The binder covers a patch of a DUF2384 domain-containing protein from Marinobacter, made up of a loop rich in hydrophobic and aromatic residues, parts of the neighbouring helices, and the C-terminal end of the chain. All structures and outcomes here come from a model, so experiments might show different effects on binding.

Target sequence: MNPSIKITNSHGKAGLQWLVDQAERWHLSDDELASLLGVTETALKNWLAAVRSTGDQSPEFPESVIERMGLLLGLHKALVCLTPAGHQDLADEWFKKPIHLWGLNGNSIRSHILDEPSAEKLTELVSQIRSGAA

Starting minibinder, 71 residues: SSLEELLEEAKKYYTPEQVKKIEKLLKQAMKEVKEKGLSEEEARKMFMDPFNIVGPPNPELSDMAFKLYKQ

The two are predicted to dock like this:
């Protein structure tokens, strides 16, 4: 299965809204979330203001940002697939806990992906998790 | 095989779905330990992950998995 979940730019608003909620559960600051998306914190805050308005307009997101959103959603899904139905809280815990599998060597997924974030690193990690989960 | 015996024992503590996930993660752990040449202490920690992640932790089965790798 593809390591990323495909998101079109027309769905970028919904993707960002989901990611903001998920970032709270993952204890990611706006600075950290911006780093994962490969953008400045200012750019992220401008998009957050736009998506929190009552308007239905979706901002235009760079394709690189759309890709990163899909990878983060794919990472979340991969962790959820390892836990039984109805236990999404366990998936969020394992984002933050030490793991030895998947080349993590006792680091958390959180610390690993925040260390020099890249689409390539996210892709490799999601692929490894899905290989074990499948 | 001894992996089959471990997985049969795991059925006492985990659902069939969980056992399938544990099996795949165990095979991945065995591959990673062998490729990295981990110390005995490091390998023991590696073999805890499949059970801890799928949940709940099972030290007895983790030890069985480590012993299987050591054979």
């Amino acid at each position: 299965m593809n390591p990323s979940i495909k998101i079109t730019n027309s769905h970028g608003k919904a993707g960002l809204q989901w990611l903001v909620d998920q970032a709270e559960r993952w204890h990611l600051s706006d600075d950290e979330l911006a780093s994962l998306l490969g953008v400045t914190e200012t750019a992220l805050k401008n998009w957050l203001a736009a998506v929190r308005s009552t308007g239905d307009q979706s901002p235009e997101f760079p394709e690189s940002v759309i890709e990163r959103m899909g990878l983060l959603l794919g990472l979340h899904k991969a962790l959820v697939c390892l836990t039984p139905a109805g236990h999404q809280d366990l998936a969020d815990e394992w984002f933050k806990k030490p793991i030895h599998l998947w080349g993590l060597n006792g680091n958390s997924i959180r610390s690993h992906i925040l260390d020099e974030p890249s689409a390539e690193k996210l892709t490799e990690l999601v692929s490894q998790i899905r290989s074990g989960a499948a | 095989s001894s992996l089959e015996e471990l997985l049969e024992e795991a059925k006492k503590y985990y659902t069939p779905e969980q056992v399938k996930k544990i099996e795949k993660l165990l095979k991945q752990a065995m591959k990673e330990v062998k490729e990295k040449g981990l110390s005995e202490e490091e390998a023991r920690k590696m073999f805890m992950d499949p059970f801890n992640i799928v949940g709940p932790p099972n030290p007895e089965l983790s030890d069985m998995a480590f012993k299987l790798y050591k054979q």

The binder uses its second and third helices. From helix 2, K21 meets target C81 and L82, K24 lies by the target's C-terminus, and L25, Q28 and E32 gather around target W102. From helix 3, K45, M46 and D49 line the target loop at H100, while N52 and I53 reach target W94.

The first variant combines Q18K, K45E, M46E and D49Y, and predicted affinity falls sharply. The model cannot place it reliably on the target. Binder Q18 only grazes target P84, but the other three original residues all touch H100, and D49 hydrogen-bonds to the backbone of H100 and L101. Disturbing that cluster is a plausible cause, though no single change can be blamed.

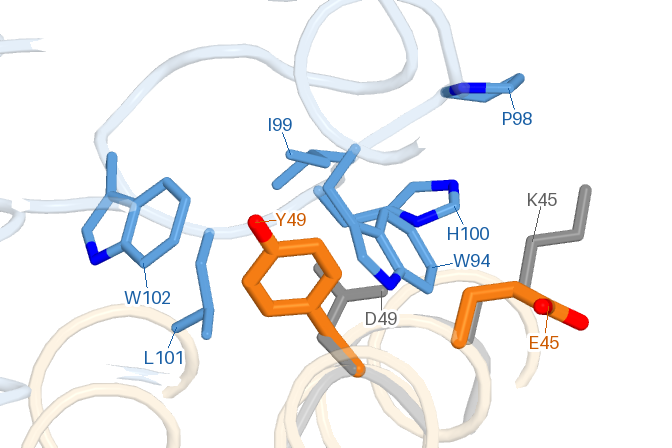
D49Y and K45E, overlaid on the earlier pose near target W94 and P98 to W102, with old side chains gray, new ones orange and target residues blue. Each close-up shows one of several predicted models, with close polar atoms joined by dashes; only those that persist from model to model count as bonds in the text.

Next come K20R, E32Q, V33I and K36E, which together make the binder more likely to bind, by the model. R20 gains a hydrogen bond to the backbone of target A134. Q32 keeps the glutamate's bonds to the backbone of W102 and G103 and adds bonds to the H100 backbone and to N105. E36 bonds to N105 as the lysine did, and position 33 makes no lasting contact either way. The credit belongs to the set, which becomes the working design.

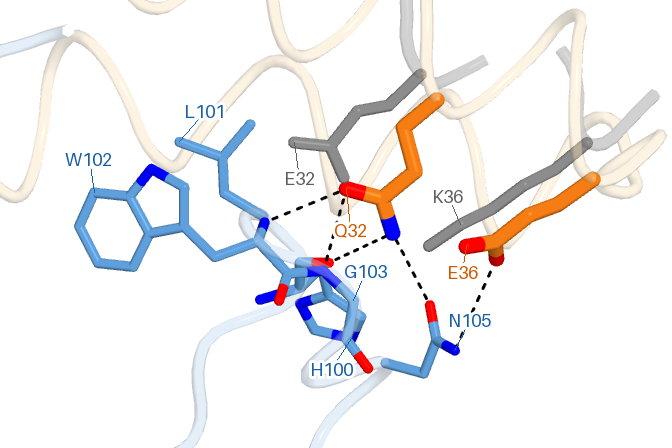
E32Q and K36E beside target H100 to G103 and N105.

With N52A, predicted affinity rises, and the change is kept. Both side chains rest against target W94, so alanine may suit that ring by offering a small nonpolar surface with no amide to bury. Elsewhere, binder E36 loses its hydrogen bond to N105, which suggests that bond is dispensable.

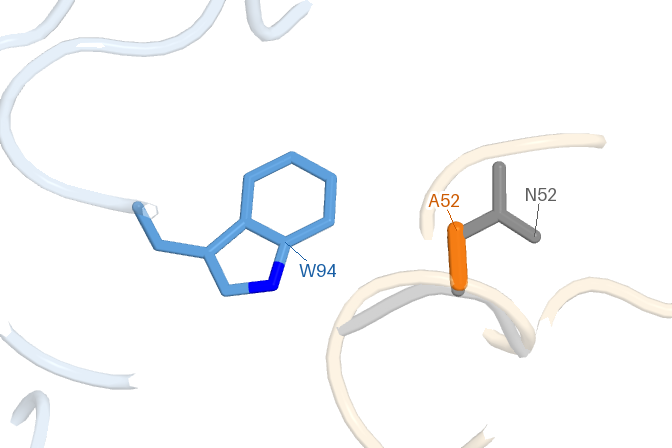
N52A next to target W94.

Changing E36Y, M46D, D49P and I53V together makes binding far less likely, by the model, and no dependable pose emerges. Proline cannot reproduce the side-chain bonding of D49 and tends to disrupt a helix. Aspartate at 46 brings charge to a spot beside target L101, and valine shortens the side chain facing L82, W94 and W102. Any of these could contribute.

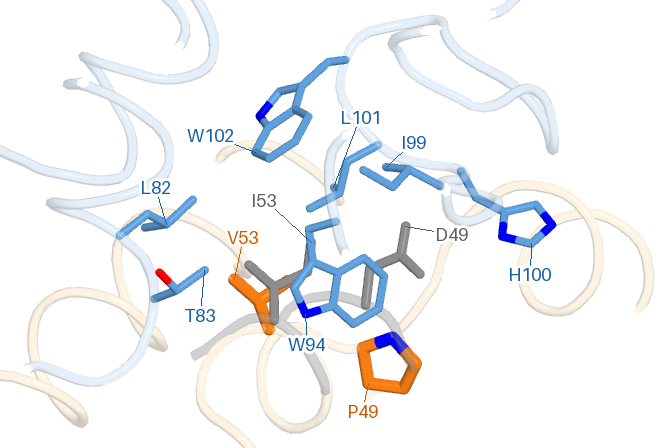
I53V and D49P, overlaid on the earlier pose, with target L82, T83, W94 and I99 to W102.

D49T alone causes a steep fall in predicted affinity and leaves the binder's placement uncertain. The aspartate lies along target I99, H100 and L101 and bonds to the backbone of the last two. A carboxylate is a good acceptor for backbone NH groups, and threonine probably lacks the reach and charge to stand in for it.

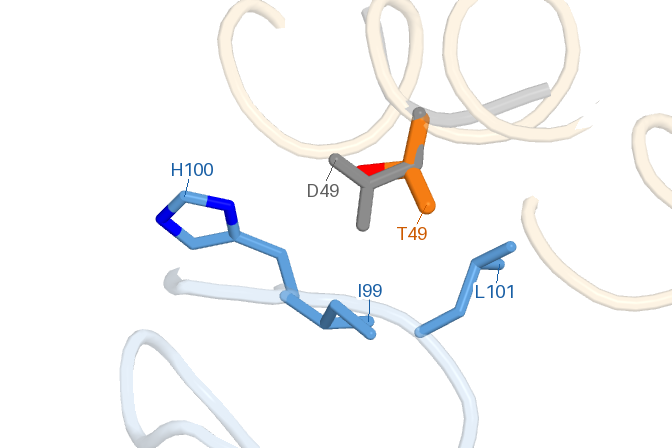
D49T, overlaid on the earlier pose, at target I99, H100 and L101.

After M46V the binder is more likely to bind, by the model, so valine joins the working design. It touches target H100 and L101 just as methionine did, while binder L25 picks up a contact with G132. A compact hydrophobic side chain may let the helices settle more snugly, although the local contacts do not show why it is favored.

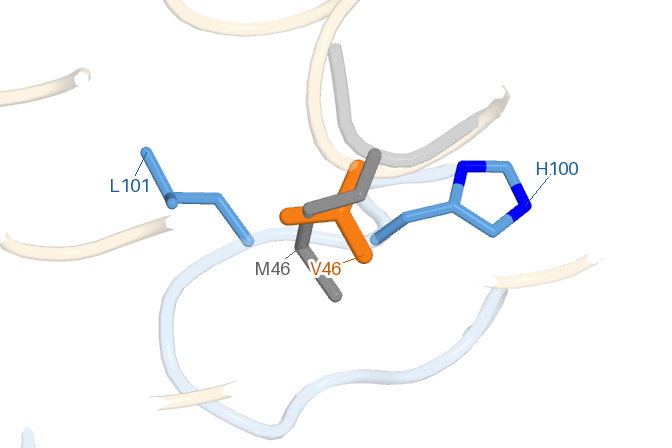
M46V against target H100 and L101.

V54F lowers predicted affinity and is dropped. The valine only brushes target L82, T83 and P84, whereas phenylalanine sits against P84. Binder D49 gains W94 but loses I99, K21 loses its contact with L82, and K24 its contact with G132. The ring seems to make its own contact at the cost of nudging the rest of the binder.

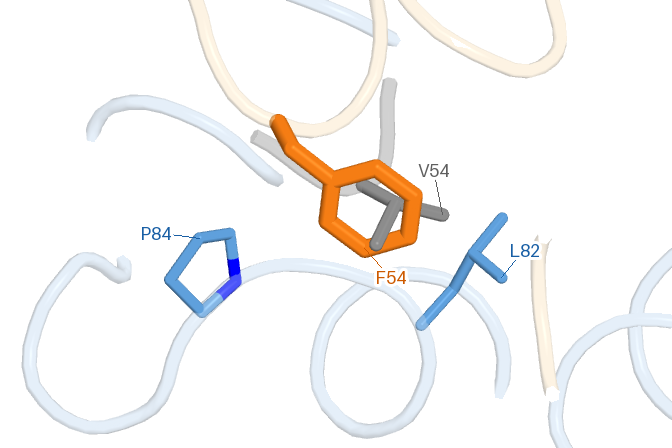
V54F near target L82 and P84.

For A29L, D49F, A52Q and I53V together, predicted affinity drops a long way, and the model finds no convincing arrangement. The aspartate's hydrogen bonds cannot be made by phenylalanine, and larger residues replace the alanines beside target L101 and W94. Since D49T is damaging by itself, position 49 is a suspect, but the effects cannot be separated.

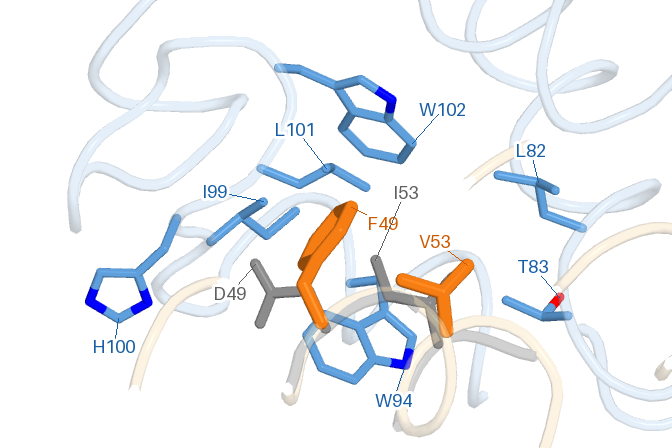
D49F and I53V, overlaid on the earlier pose, with target L82, T83, W94 and I99 to W102.

I53D leaves the binder much less likely to bind, by the model, with no trustworthy pose. Isoleucine sits among target L82, W94 and W102. Putting a carboxylate there would presumably remove hydrophobic packing and bury a charge among nonpolar side chains.

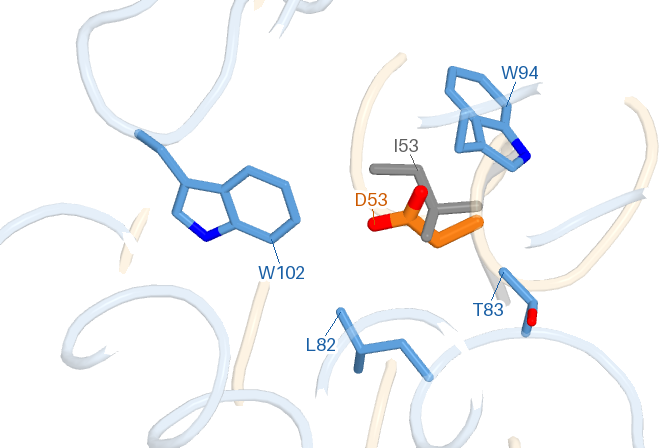
I53D, overlaid on the earlier pose, among target L82, T83, W94 and W102.

Predicted affinity falls heavily with K45L, and again the complex is poorly defined. The lysine's only contact is with target H100, which hardly explains so large an effect. Its long, flexible chain or its positive charge may matter in a way the contacts do not reveal.

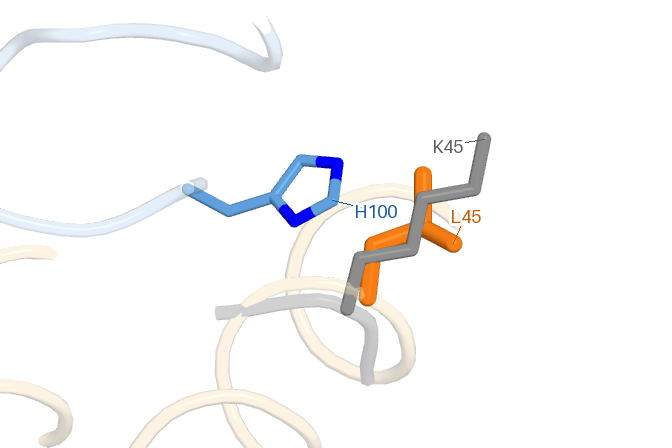
K45L beside target H100.

K24L leaves predicted affinity about where it was, and the lysine stays. Leucine still touches target G132 but gives up the contact and backbone hydrogen bond with A134. That bond, at the very end of the target chain, appears to be worth little.

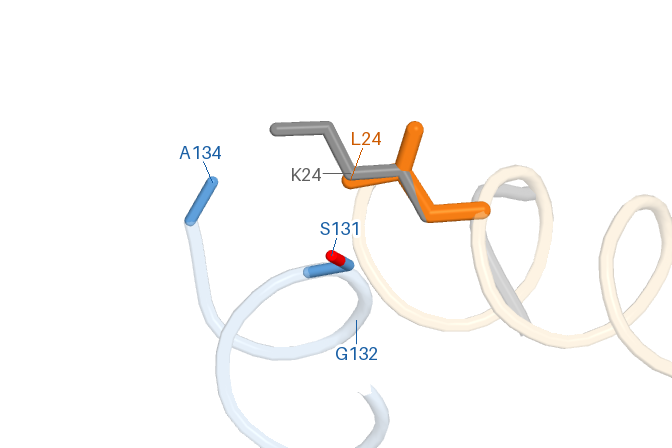
K24L by target S131, G132 and A134.

With Q32V, binding becomes far less likely, by the model, and the binder has no clear position. Glutamine reaches the backbone of target H100, W102 and G103, bonds to N105 and leans on L101. Valine is shorter and has no polar group, so it cannot supply that network.

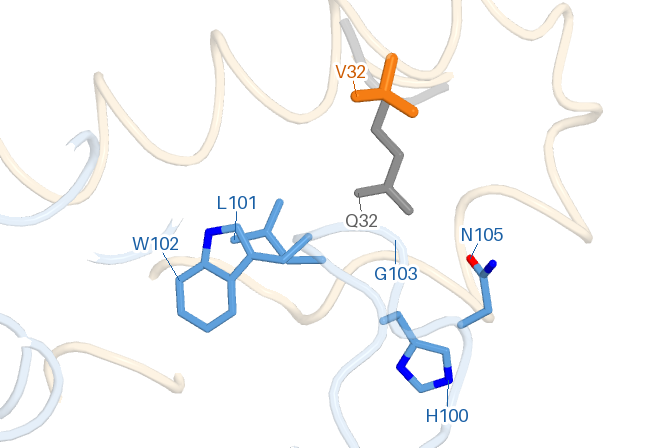
Q32V, overlaid on the earlier pose, at target H100 to G103 and N105.

Q28M makes no real difference to predicted affinity and is not carried forward. Glutamine hydrogen-bonds to target W102 and the Q128 backbone, while methionine lies against W102, Q128 and S131. Binder L25 also gains L82, and K24 loses its packing with A134. Nonpolar contact seems to make up for the lost hydrogen bonds here.

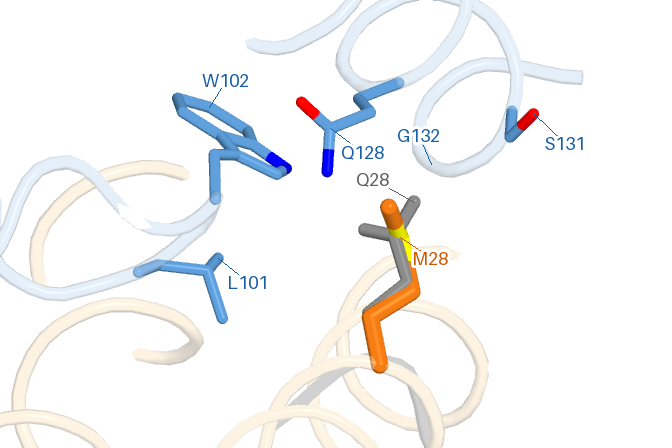
Q28M among target L101, W102, Q128, S131 and G132.

The combination of K27M, Q32E, E36K and K45I sends predicted affinity far down, with no reliable docking. Binder K27 has no lasting target contact and E36 only skims G103 and N105. The likelier causes are the loss of the Q32 amide and of K45, where leucine has already fared badly.

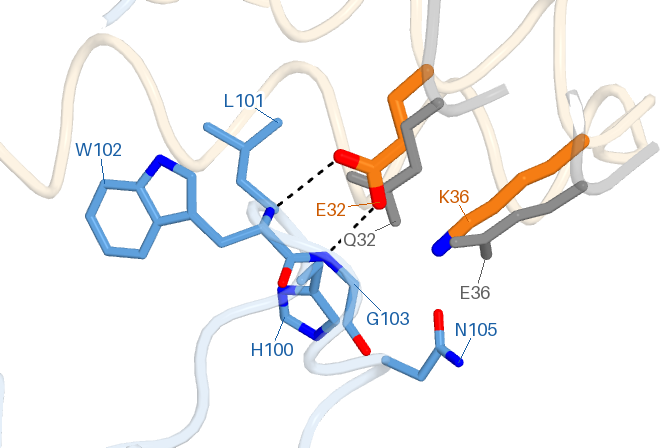
Q32E and E36K beside target H100 to G103 and N105.

On its own, I53V makes the binder far less likely to bind, by the model. Valine keeps the contact with target W94 but no longer reaches L82 or W102, and binder Q32 loses its bond to N105. Although valine is just one carbon smaller, it appears too short to span this hydrophobic site. This may also have contributed in both earlier combinations containing I53V.

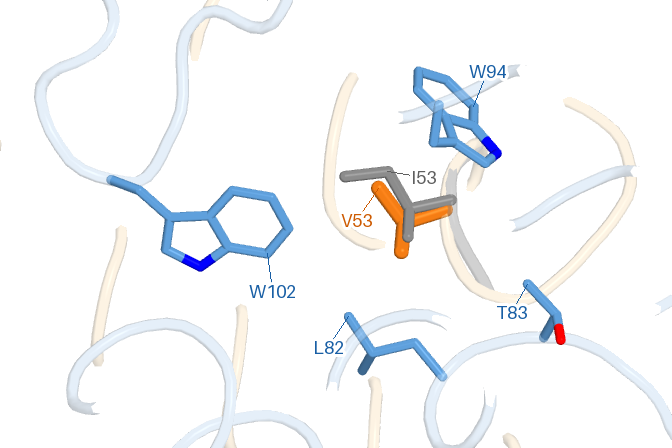
I53V among target L82, T83, W94 and W102.

Predicted affinity holds roughly steady with L38M, so leucine remains. This binder loop position is only in glancing contact with target N105 with either side chain, which fits the lack of effect.

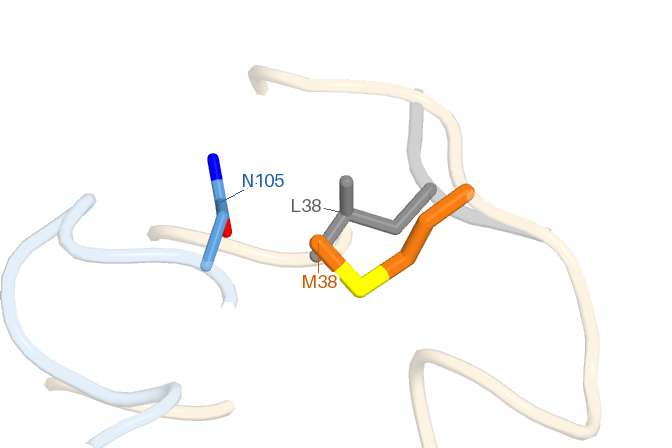
L38M near target N105.

Q32E by itself brings a large fall in predicted affinity. Glutamate touches target L101 and W102 and still bonds to the backbone of W102 and G103, but the bonds to H100 and N105 are gone. An amide can both donate and accept hydrogen bonds, whereas a carboxylate only accepts. Together with Q32V, this suggests the loop needs both abilities, and that E32Q probably contributed to the earlier gain.

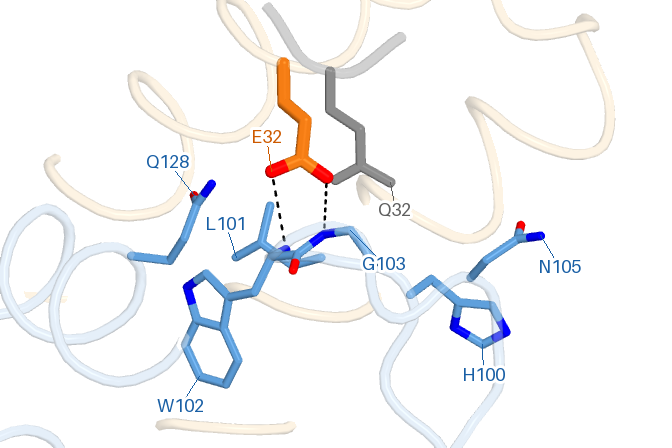
Q32E with target H100 to G103, N105 and Q128.

The best design overall is the working design, carrying K20R, E32Q, V33I, K36E, M46V and N52A. By the model it is far more likely to bind than the start, and its interface is predicted with confidence.

Final sequence: SSLEELLEEAKKYYTPEQVRKIEKLLKQAMKQIKEEGLSEEEARKVFMDPFAIVGPPNPELSDMAFKLYKQ

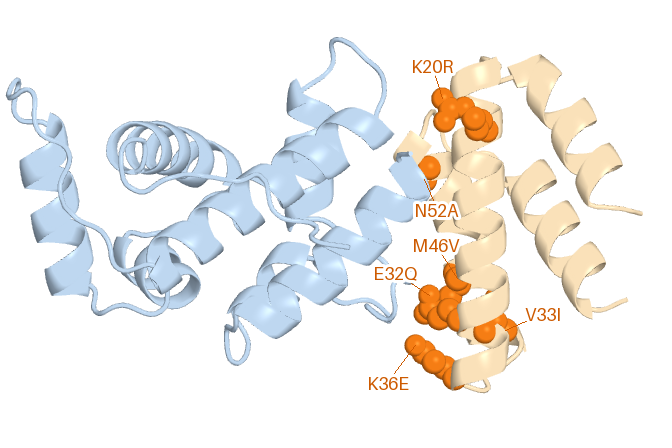
The final complex, with the target pale blue, the binder pale orange and side chains that differ from the start as orange spheres.

The predictions favor a binder that hydrogen-bonds to the backbone of the target's H100 to G103 loop and fills the hydrophobic site beside it. That means glutamine at binder position 32, aspartate at 49, and isoleucine at 53 to bridge target L82, W94 and W102. Around these, they favor a compact valine at 46, a small alanine at 52, and lysine at 45, for reasons less clear. Binder K21 and L25 also keep their target contacts, though neither is varied, and positions 24, 28 and 38 tolerate the nonpolar replacements tried. What to avoid, by the model, is a shorter or charged residue at 53, valine or glutamate at 32, loss of D49 or K45, and a bulky ring at 54.